Researcher: The target is the iron-sulfur cluster loop from Brachyspira intermedia: MDKRLELLLNKTEELFKNMKEVHFLYNKDGNTFLNKLEEYPHAFVLGCLMDVQMGSEKAWIIPYKIYKDLGHFDIYKLKDKGLNYYKDFFNNNGLHRFKNKKPEAFYDAIERIIKYYDGDASKIWENKPSSFLVVARFLEFKGCGQKVSSMATNILANQFKIEMSDYSSIDISADVHVIRVMYRLGFIEFERYNQL

The starting nanobody, numbered sequentially along its chain, is: QVQLVESGGGSVQPGESLRLSCQASGRIFSRLRMAWYRQAPGKQRELVARIGHEGITSYGDSAWGRFTISRDNTRNTVYLQMTSLNVEDTAVYYCNGRLYRFRFGRGSDEYWGRGTQVTVSS

Predicted starting complex, target first:
């Protein structure tokens, strides 16, 4: 058993090394950073939240720029910086138009990952969840609507190859209020909802 | 299956140090993200420290500036060096290991030790 698991992991690692990175950015170092899904899963989540009305390159580079500014991306230390650091960061990086909403969403996401995911954003997609559950989990982040939640789930499933128990909610638009209510009522199983 | 066995717990006085060890079975230790959690009586289990397979560390609020996590892949062991202990550090300390397999389809496997008691009292 243990030898078989080791062999499987070695083979999987070889396949992963031969895969192209998921493309988010033309900045090579920033793109590699976003691909560190095991070490910095919150970078992907935070990048998703920024990809609204900002342009893809401007949005996805933000976590990497913060990493470069701080010299780390430890989620507990990110929380300790406080909201005003993020407001100042957005202001100082030419993001005046979004100076309160985006830094508030960024900081609220950090707090939510700590509170509900034990500081590990990969728990949003762990253990072969239904695609509906992943979408619902993303919808719980401030500023995260149906489009962003579906995009995030699609990238996880189709590009990062995260296994899910189904893929029906990636391509199907659902009323965000319905999804939020069902999630907050304690994960009513939506197998019938996902049967399309 | 990975089995995790903690050791190094015990009773100490405030201000003293302890070093916890967690020995892992099996051939995949170097691929695990390792962590220490603790649970005091009547409280929720909380993260103390985390160390990835590549050595990147993260520390929960409870460990701030006093605890250090490290790993020795040749001995299949993760350590928690605790210094400046106080009464609030009294808890059962649990070793945790997590194997991320969710890429290329399998989800993640998580492993827990049975815990070791740390008691800080005068």
């Amino acid at each position: 058993m243990d030898k078989r698991l080791e062999l499987l992991l070695n083979k999987t690692e070889e396949l992963f090394k031969n895969m192209k990175e998921v493309h988010f950015l033309y900045n090579k170092d920033g793109n590699t950073f976003l691909n560190k899904l095991e070490e910095y899963p919150h970078a992907f989540v935070l990048g998703c939240l920024m990809d609204v009305q900002m342009g893809s390159e401007k949005a996805w580079i933000i976590p990497y720029k913060i990493y470069k500014d701080l010299g780390h991306f430890d989620i507990y230390k990110l929380k300790d910086k406080g909201l005003n650091y993020y407001k100042d960061f957005f202001n100082n990086n030419g993001l005046h138009r979004f100076k309160n909403k985006k830094p508030e969403a960024f900081y609220d996401a950090i707090e939510r990952i700590i509170k509900y995911y034990d500081g590990d954003a990969s728990k949003i997609w762990e253990n072969k969840p239904s695609s509906f559950l992943v979408v619902a989990r993303f919808l719980e982040f401030k500023g995260c609507g149906q489009k962003v939640s579906s995009m995030a789930t699609n990238i996880l499933a189709n590009q990062f190859k995260i296994e899910m128990s189904d893929y029906s909610s990636i391509d199907i638009s659902a009323d965000v209020h319905v999804i939020r209510v069902m999630y907050r009522l304690g994960f009513i199983e939506f197998e019938r909802y996902n049967q399309l | 299956q990975v089995q995790l066995v903690e050791s190094g717990g015990g009773s100490v006085q405030p201000g003293e140090s302890l070093r916890l060890s967690c020995q892992a079975s099996g051939r995949i230790f170097s691929r695990l993200r390792m962590a220490w959690y603790r649970q005091a009586p009547g409280k929720q289990r909380e993260l103390v420290a985390r160390i990835g397979h590549e050595g990147i560390t993260s520390y929960g609020d409870s460990a701030w500036g006093r605890f250090t996590i490290s790993r020795d892949n040749t001995r299949n062991t993760v350590y928690l060096q605790m210094t400046s202990l106080n009464v609030e550090d009294t808890a059962v300390y649990y070793c945790n290991g997590r194997l991320y397999r969710f890429r290329f389809g399998r989800g993640s496997d998580e492993y827990w030790g049975r815990g070791t008691q740390v008691t800080v009292s005068s």

Modeller: All structures and mutation effects here are inferred from computed predictions, not measured.

Researcher: What does Ile56Val in CDR2 do?

Modeller: It is predicted to strengthen binding, and this candidate becomes the reference. Isoleucine rests against target Glu39, while valine touches both Glu39 and Tyr40. The shorter branched side chain may fit this target loop more closely, although binder Ile28 loses contact with target Glu6.

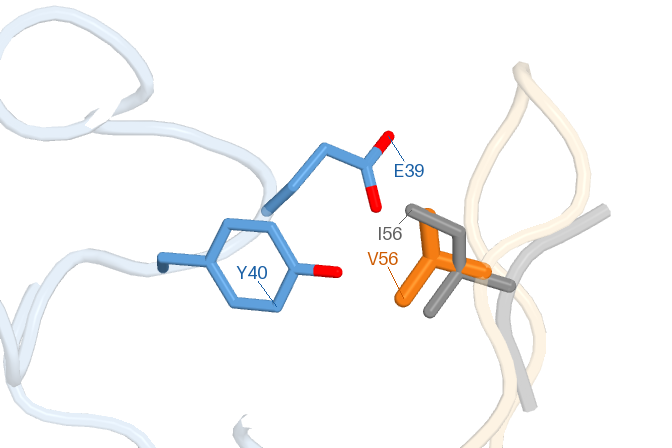
Ile56Val beside target Glu39 and Tyr40, with the old side chain gray, the new one orange and target residues blue. The close-ups each come from a single predicted structure, whose polar contacts are dashed; a bond that most other predictions lack is treated as absent in the text.

Researcher: And Gly26Tyr in CDR1 with Gly107Ile in CDR3?

Modeller: Predicted binding is far weaker, so the reference stands. The glycines only graze the target, at Asp2 and Lys128 respectively, and the candidate has no reliable placement. Added bulk or lost backbone freedom could be responsible, at either position.

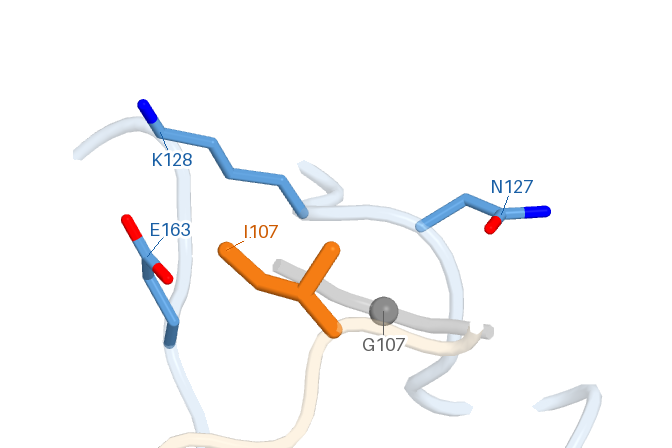
Gly107Ile near target Asn127, Lys128 and Glu163.

Researcher: How about Arg106Gly in CDR3?

Modeller: It ranks higher and is carried forward. Arginine scarcely reaches target Glu163, and glycine lies lightly against Lys128 and Glu163. Binder Arg103 loses its hydrogen bond to the target's Asn35 backbone, so contacts don't explain the gain. Perhaps the loop settles more easily with glycine.

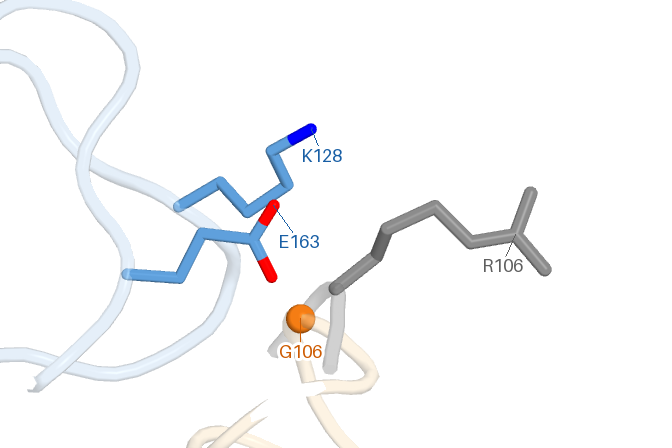
Arg106Gly with target Lys128 and Glu163.

Researcher: What about Leu99Ile, Arg103Ile and Gly107Asp, all in CDR3?

Modeller: Predicted affinity is much lower, and they are dropped. In the reference, Leu99 nestles against target Leu5 and Leu9, Arg103 lies on target Phe16, and Gly107 skims target Asn127. The candidate's pose is too uncertain to read. Isoleucine's branching near the backbone might disturb the loop, but no single mutation can be blamed.

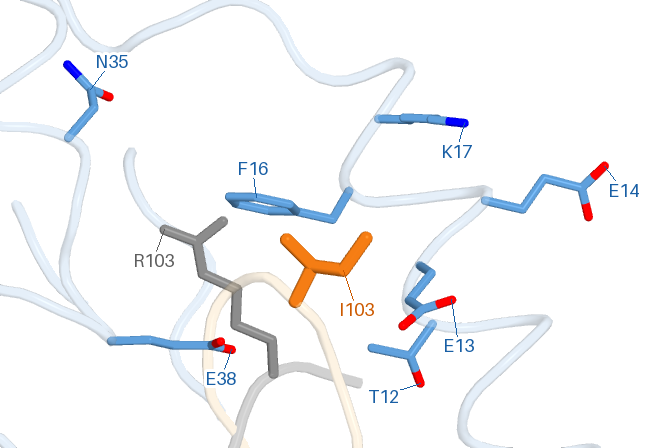
Arg103Ile overlaid on the reference pose, near target Glu13, Phe16, Asn35 and Glu38.

Researcher: What happens with Gly105Pro in the same loop?

Modeller: It is predicted to bind far worse and is discarded. Proline makes fuller contact with target Glu163 than glycine does, but binder Arg50 loses its salt bridge to target Asp118 and shifts its hydrogen bond from that residue's backbone to Gly119's. Proline's rigid ring may force a loop shape that unsettles the wider interface.

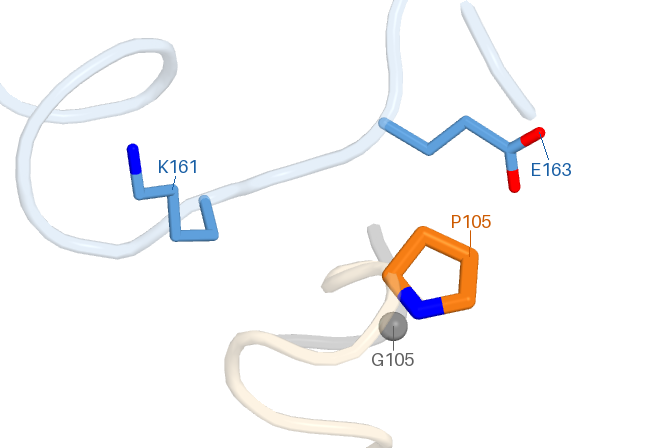
Gly105Pro near target Lys161 and Glu163, with the old binder overlaid on the new pose.

Researcher: And the CDR3 combination Tyr100Arg, Phe104Glu and Asp109Phe?

Modeller: This candidate ranks far lower, leaving the reference unchanged. Position 100 trades a hydrogen bond to target Asp120 for contact with Glu38. Phe104 sits against target Thr12 and Met19, whereas glutamate only brushes Phe16, Lys161 and Glu163. Position 109 has no consistent partner either way. A charge replacing a ring on a largely nonpolar surface is a plausible cost, though it isn't isolated.

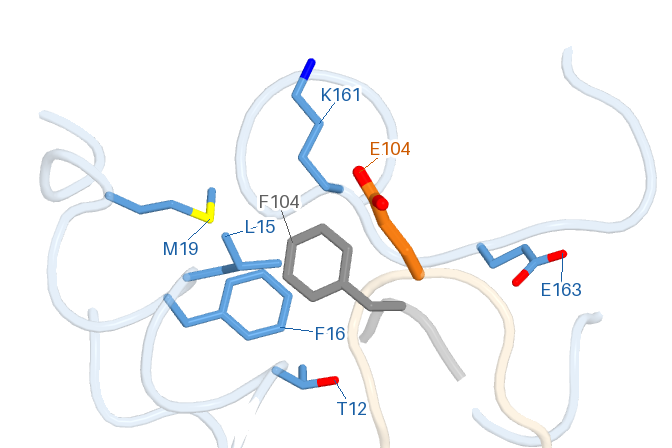
Phe104Glu among target Thr12, Phe16, Met19, Lys161 and Glu163.

Researcher: How does Ser58Thr in CDR2 fare?

Modeller: It is predicted to weaken binding, so serine stays. Serine hydrogen-bonds to target Asp74, while threonine merely leans on Asp74 and Tyr76. Binder Arg50 also loses its salt bridge to target Asp118. In this setting, the extra methyl may turn the hydroxyl away from its partner.

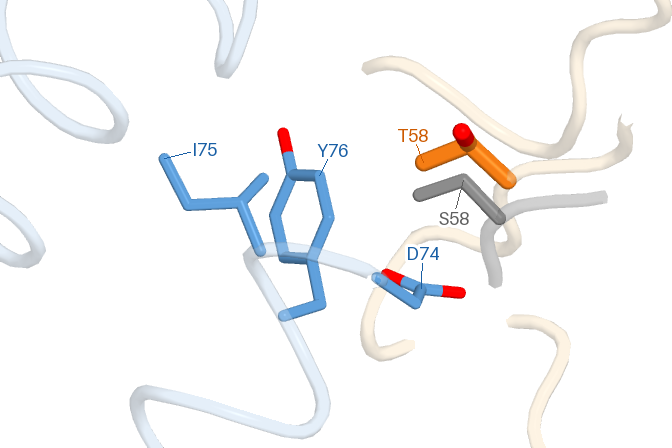
Ser58Thr beside target Asp74, Ile75 and Tyr76.

Researcher: What about Arg27Lys in CDR1?

Modeller: Predicted binding is essentially unchanged, and arginine is kept. Arg27 lies against target Asp2 and Glu6, with its backbone hydrogen-bonded to Asp2. Lysine makes only glancing contact with them. Those close contacts seem dispensable, at least while a positive charge remains near the acids.

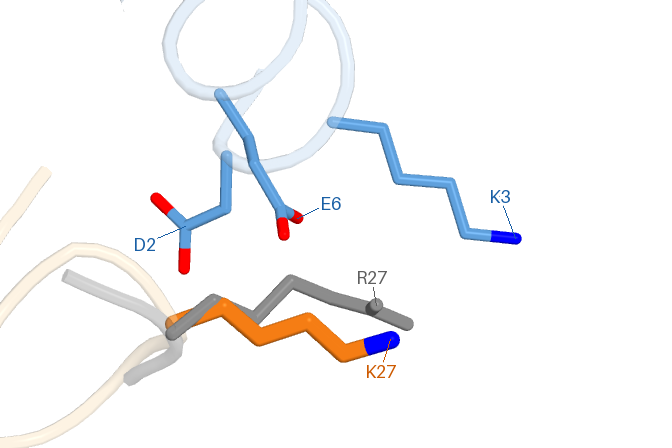
Arg27Lys near target Asp2, Lys3 and Glu6.

Researcher: And Ile28Phe in CDR1 together with Ser58Thr?

Modeller: The pair ranks lower and isn't adopted. Phenylalanine covers the same target residues as isoleucine: Leu5, Glu6 and Leu9. Threonine touches target Tyr76 but again lacks the Asp74 hydrogen bond, and binder Arg50 again loses its salt bridge. Ser58Thr ranks lower by itself, so this says little against phenylalanine.

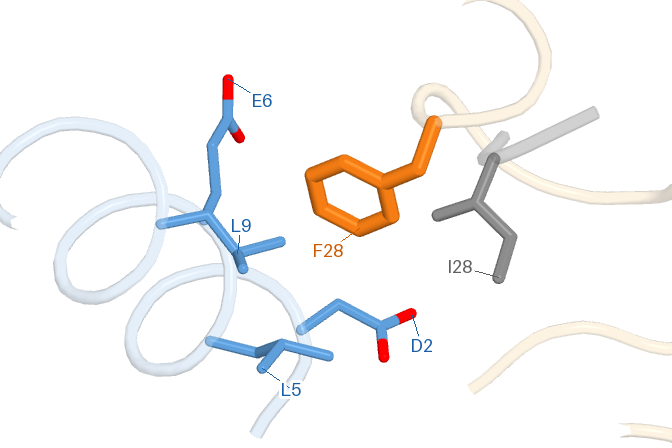
Ile28Phe with target Asp2, Leu5, Glu6 and Leu9.

Researcher: What comes of Ser58Arg with Ser108Asn in CDR3?

Modeller: Predicted binding weakens sharply, and both are rejected. In the reference, Ser58 hydrogen-bonds to target Asp74, and Ser108 bonds to target Glu126 and, through its backbone, Asn127. No dependable pose emerges for the candidate. Arginine may be too long for its site despite the complementary charge, but asparagine could also contribute.

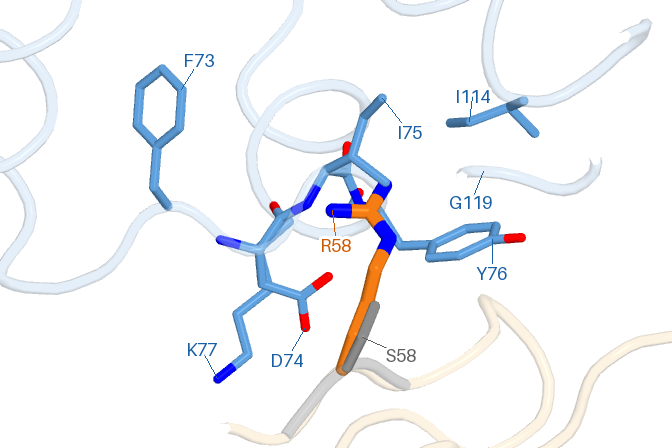
Ser58Arg overlaid on the reference pose, near target Asp74, Tyr76 and Lys77.

Researcher: How about Arg103Lys in CDR3?

Modeller: Predicted affinity is lower, so arginine remains. It lies on target Phe16, whereas lysine moves to Met19 and Lys161. Since the charge is preserved, shape probably matters: arginine's flat guanidinium group is well suited to lying against an aromatic ring.

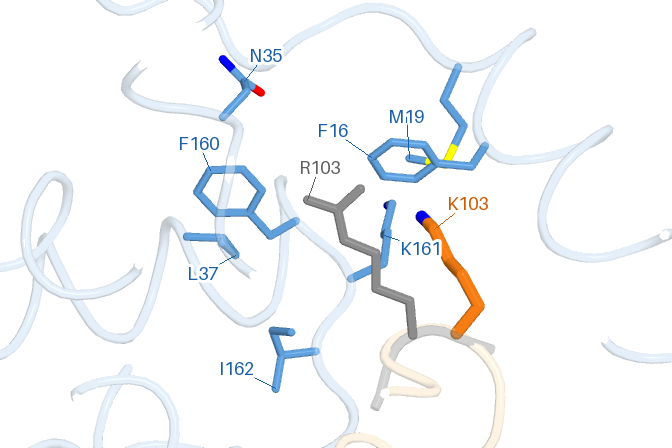
Arg103Lys among target Phe16, Met19 and Lys161.

Researcher: And Gly106Glu?

Modeller: It is predicted to bind much worse, and glycine is retained. Glycine sits lightly by target Lys128 and Glu163, while the glutamate candidate cannot be placed with confidence. Repulsion from Glu163 is possible, but arginine also ranks below glycine here, suggesting that the loop benefits from flexibility or little bulk.

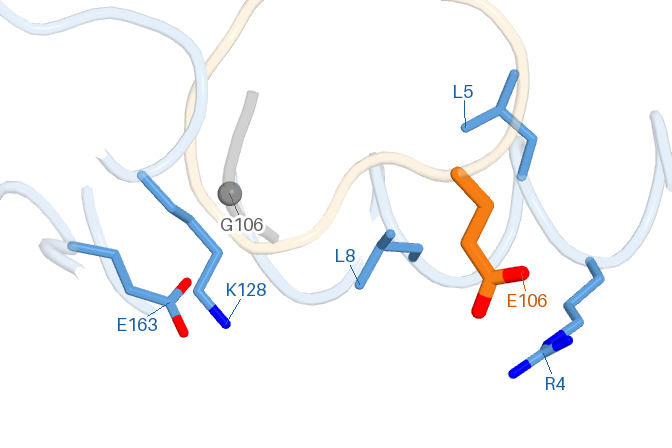
Gly106Glu overlaid on the reference pose, near target Leu5, Lys128 and Glu163.

Researcher: What about Ile28Phe paired with His53Arg in CDR2?

Modeller: Predicted binding is stronger, making this the new reference. Phenylalanine keeps contact with target Leu5, Glu6 and Leu9 and adds Asp2. Histidine hydrogen-bonds to target Glu38, whereas the longer, positively charged arginine forms salt bridges with both Glu13 and Glu38. That suits this acidic patch, although neither mutation appears alone, so the credit belongs to the pair.

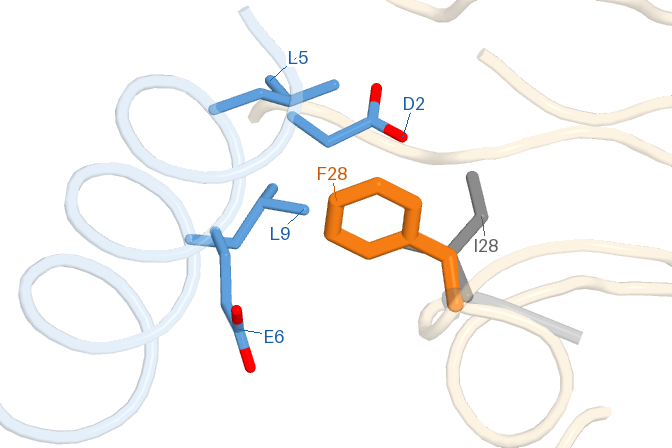
Ile28Phe against target Asp2, Leu5, Glu6 and Leu9.

Researcher: And Phe28Leu with Arg98Lys and Phe102Leu in CDR3?

Modeller: The candidate ranks about level, so the reference holds. Leu28 keeps target Leu5 and Glu6 but gives up Asp2 and Leu9. Lys98 preserves arginine's salt bridges to target Asp120 and Glu126 without its closeness to the like-charged Lys123. Leu102 settles on target Phe16, whereas phenylalanine only grazes Glu163. Gains and losses may cancel.

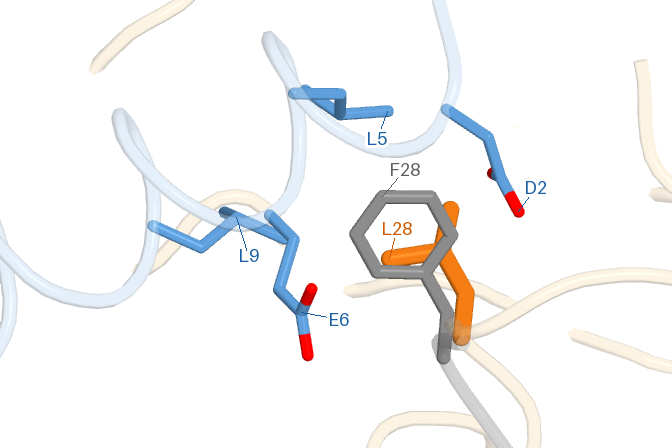
Phe28Leu beside target Asp2, Leu5, Glu6 and Leu9.

Researcher: What do Phe104Tyr, Gly107Asn and Ser108Ala do to CDR3?

Modeller: Together they are predicted to strengthen binding, and all are carried forward. Tyrosine keeps phenylalanine's contacts with target Leu37 and Phe160 and its backbone hydrogen bond to Trp125, but loses Ile162. Asn107 brushes target Lys128 as well as Asn127, which glycine already skims. Ala108 stays lightly by Asn127 and loses serine's faint contact with Glu126. Binder Arg98 also loses its salt bridge to target Asp120. These contacts don't account for the improvement.

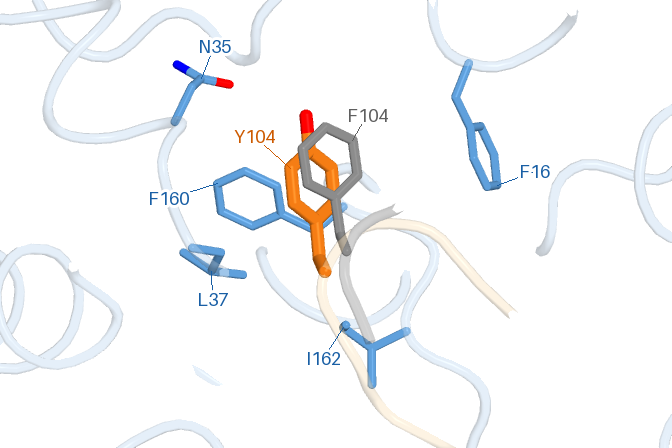
Phe104Tyr among target Phe16, Leu37, Phe160 and Ile162.

Researcher: And Ser58Thr with Phe102Gly?

Modeller: Predicted affinity hardly moves, and the reference is kept. Threonine again exchanges the hydrogen bond to target Asp74 for contact with Asp74 and Tyr76, and binder Asp61 now meets Tyr76 too. Glycine gives up most of the contact Phe102 makes with target Phe16 in this reference. Threonine's earlier cost may depend on context or be offset here.

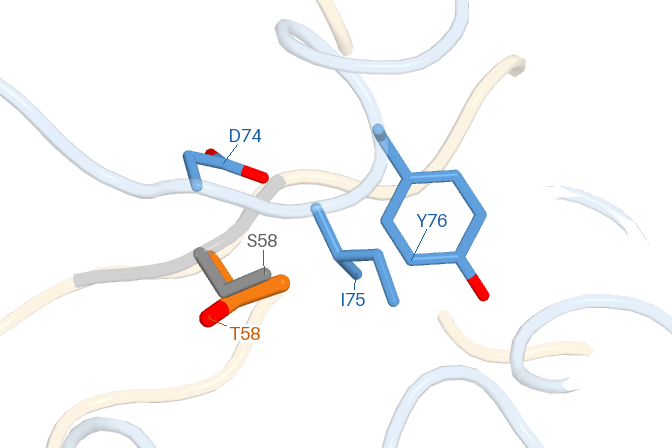
Ser58Thr with target Asp74, Ile75 and Tyr76.

Researcher: Which design is best overall?

Modeller: The one carrying Ile28Phe, His53Arg, Ile56Val, Phe104Tyr, Arg106Gly, Gly107Asn and Ser108Ala. It ranks far higher than the start, and its interface is confidently predicted.

Its sequence is: QVQLVESGGGSVQPGESLRLSCQASGRFFSRLRMAWYRQAPGKQRELVARIGREGVTSYGDSAWGRFTISRDNTRNTVYLQMTSLNVEDTAVYYCNGRLYRFRYGGNADEYWGRGTQVTVSS

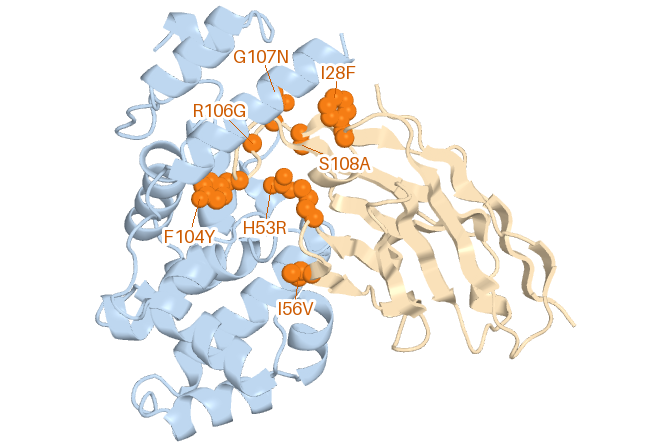
The final complex, with the target pale blue, the binder pale orange and side chains that differ from the start as orange spheres.

Researcher: What does this target want from a binder?

Modeller: The predictions favor positive side chains facing its acids. Binder Arg27 pairs with target Glu6, Arg31 with Glu13, Arg53 with Glu13 and Glu38, Arg33 with Asp120, Arg50 with Asp118, and Arg98 with Glu126. Lysine appears tolerable at 27 and possibly 98.

They also favor nonpolar or flat side chains on its hydrophobic patches: binder Phe28 over target Leu5 and Leu9, Leu99 on Leu9, an aromatic ring at 104 against Leu37 and Phe160, and arginine rather than lysine at 103 on Phe16. In CDR2, small residues do well, with Val56 against target Glu39 and Tyr40, and Ser58 hydrogen-bonded to Asp74.

In CDR3, the predictions favor glycine at 105 and 106, while 102 and 107 can vary in some combinations. The clearest things to avoid are proline at 105 and glutamate at 106. Glutamate at 104 and arginine at 58 are also suspect, though each appears only alongside other mutations.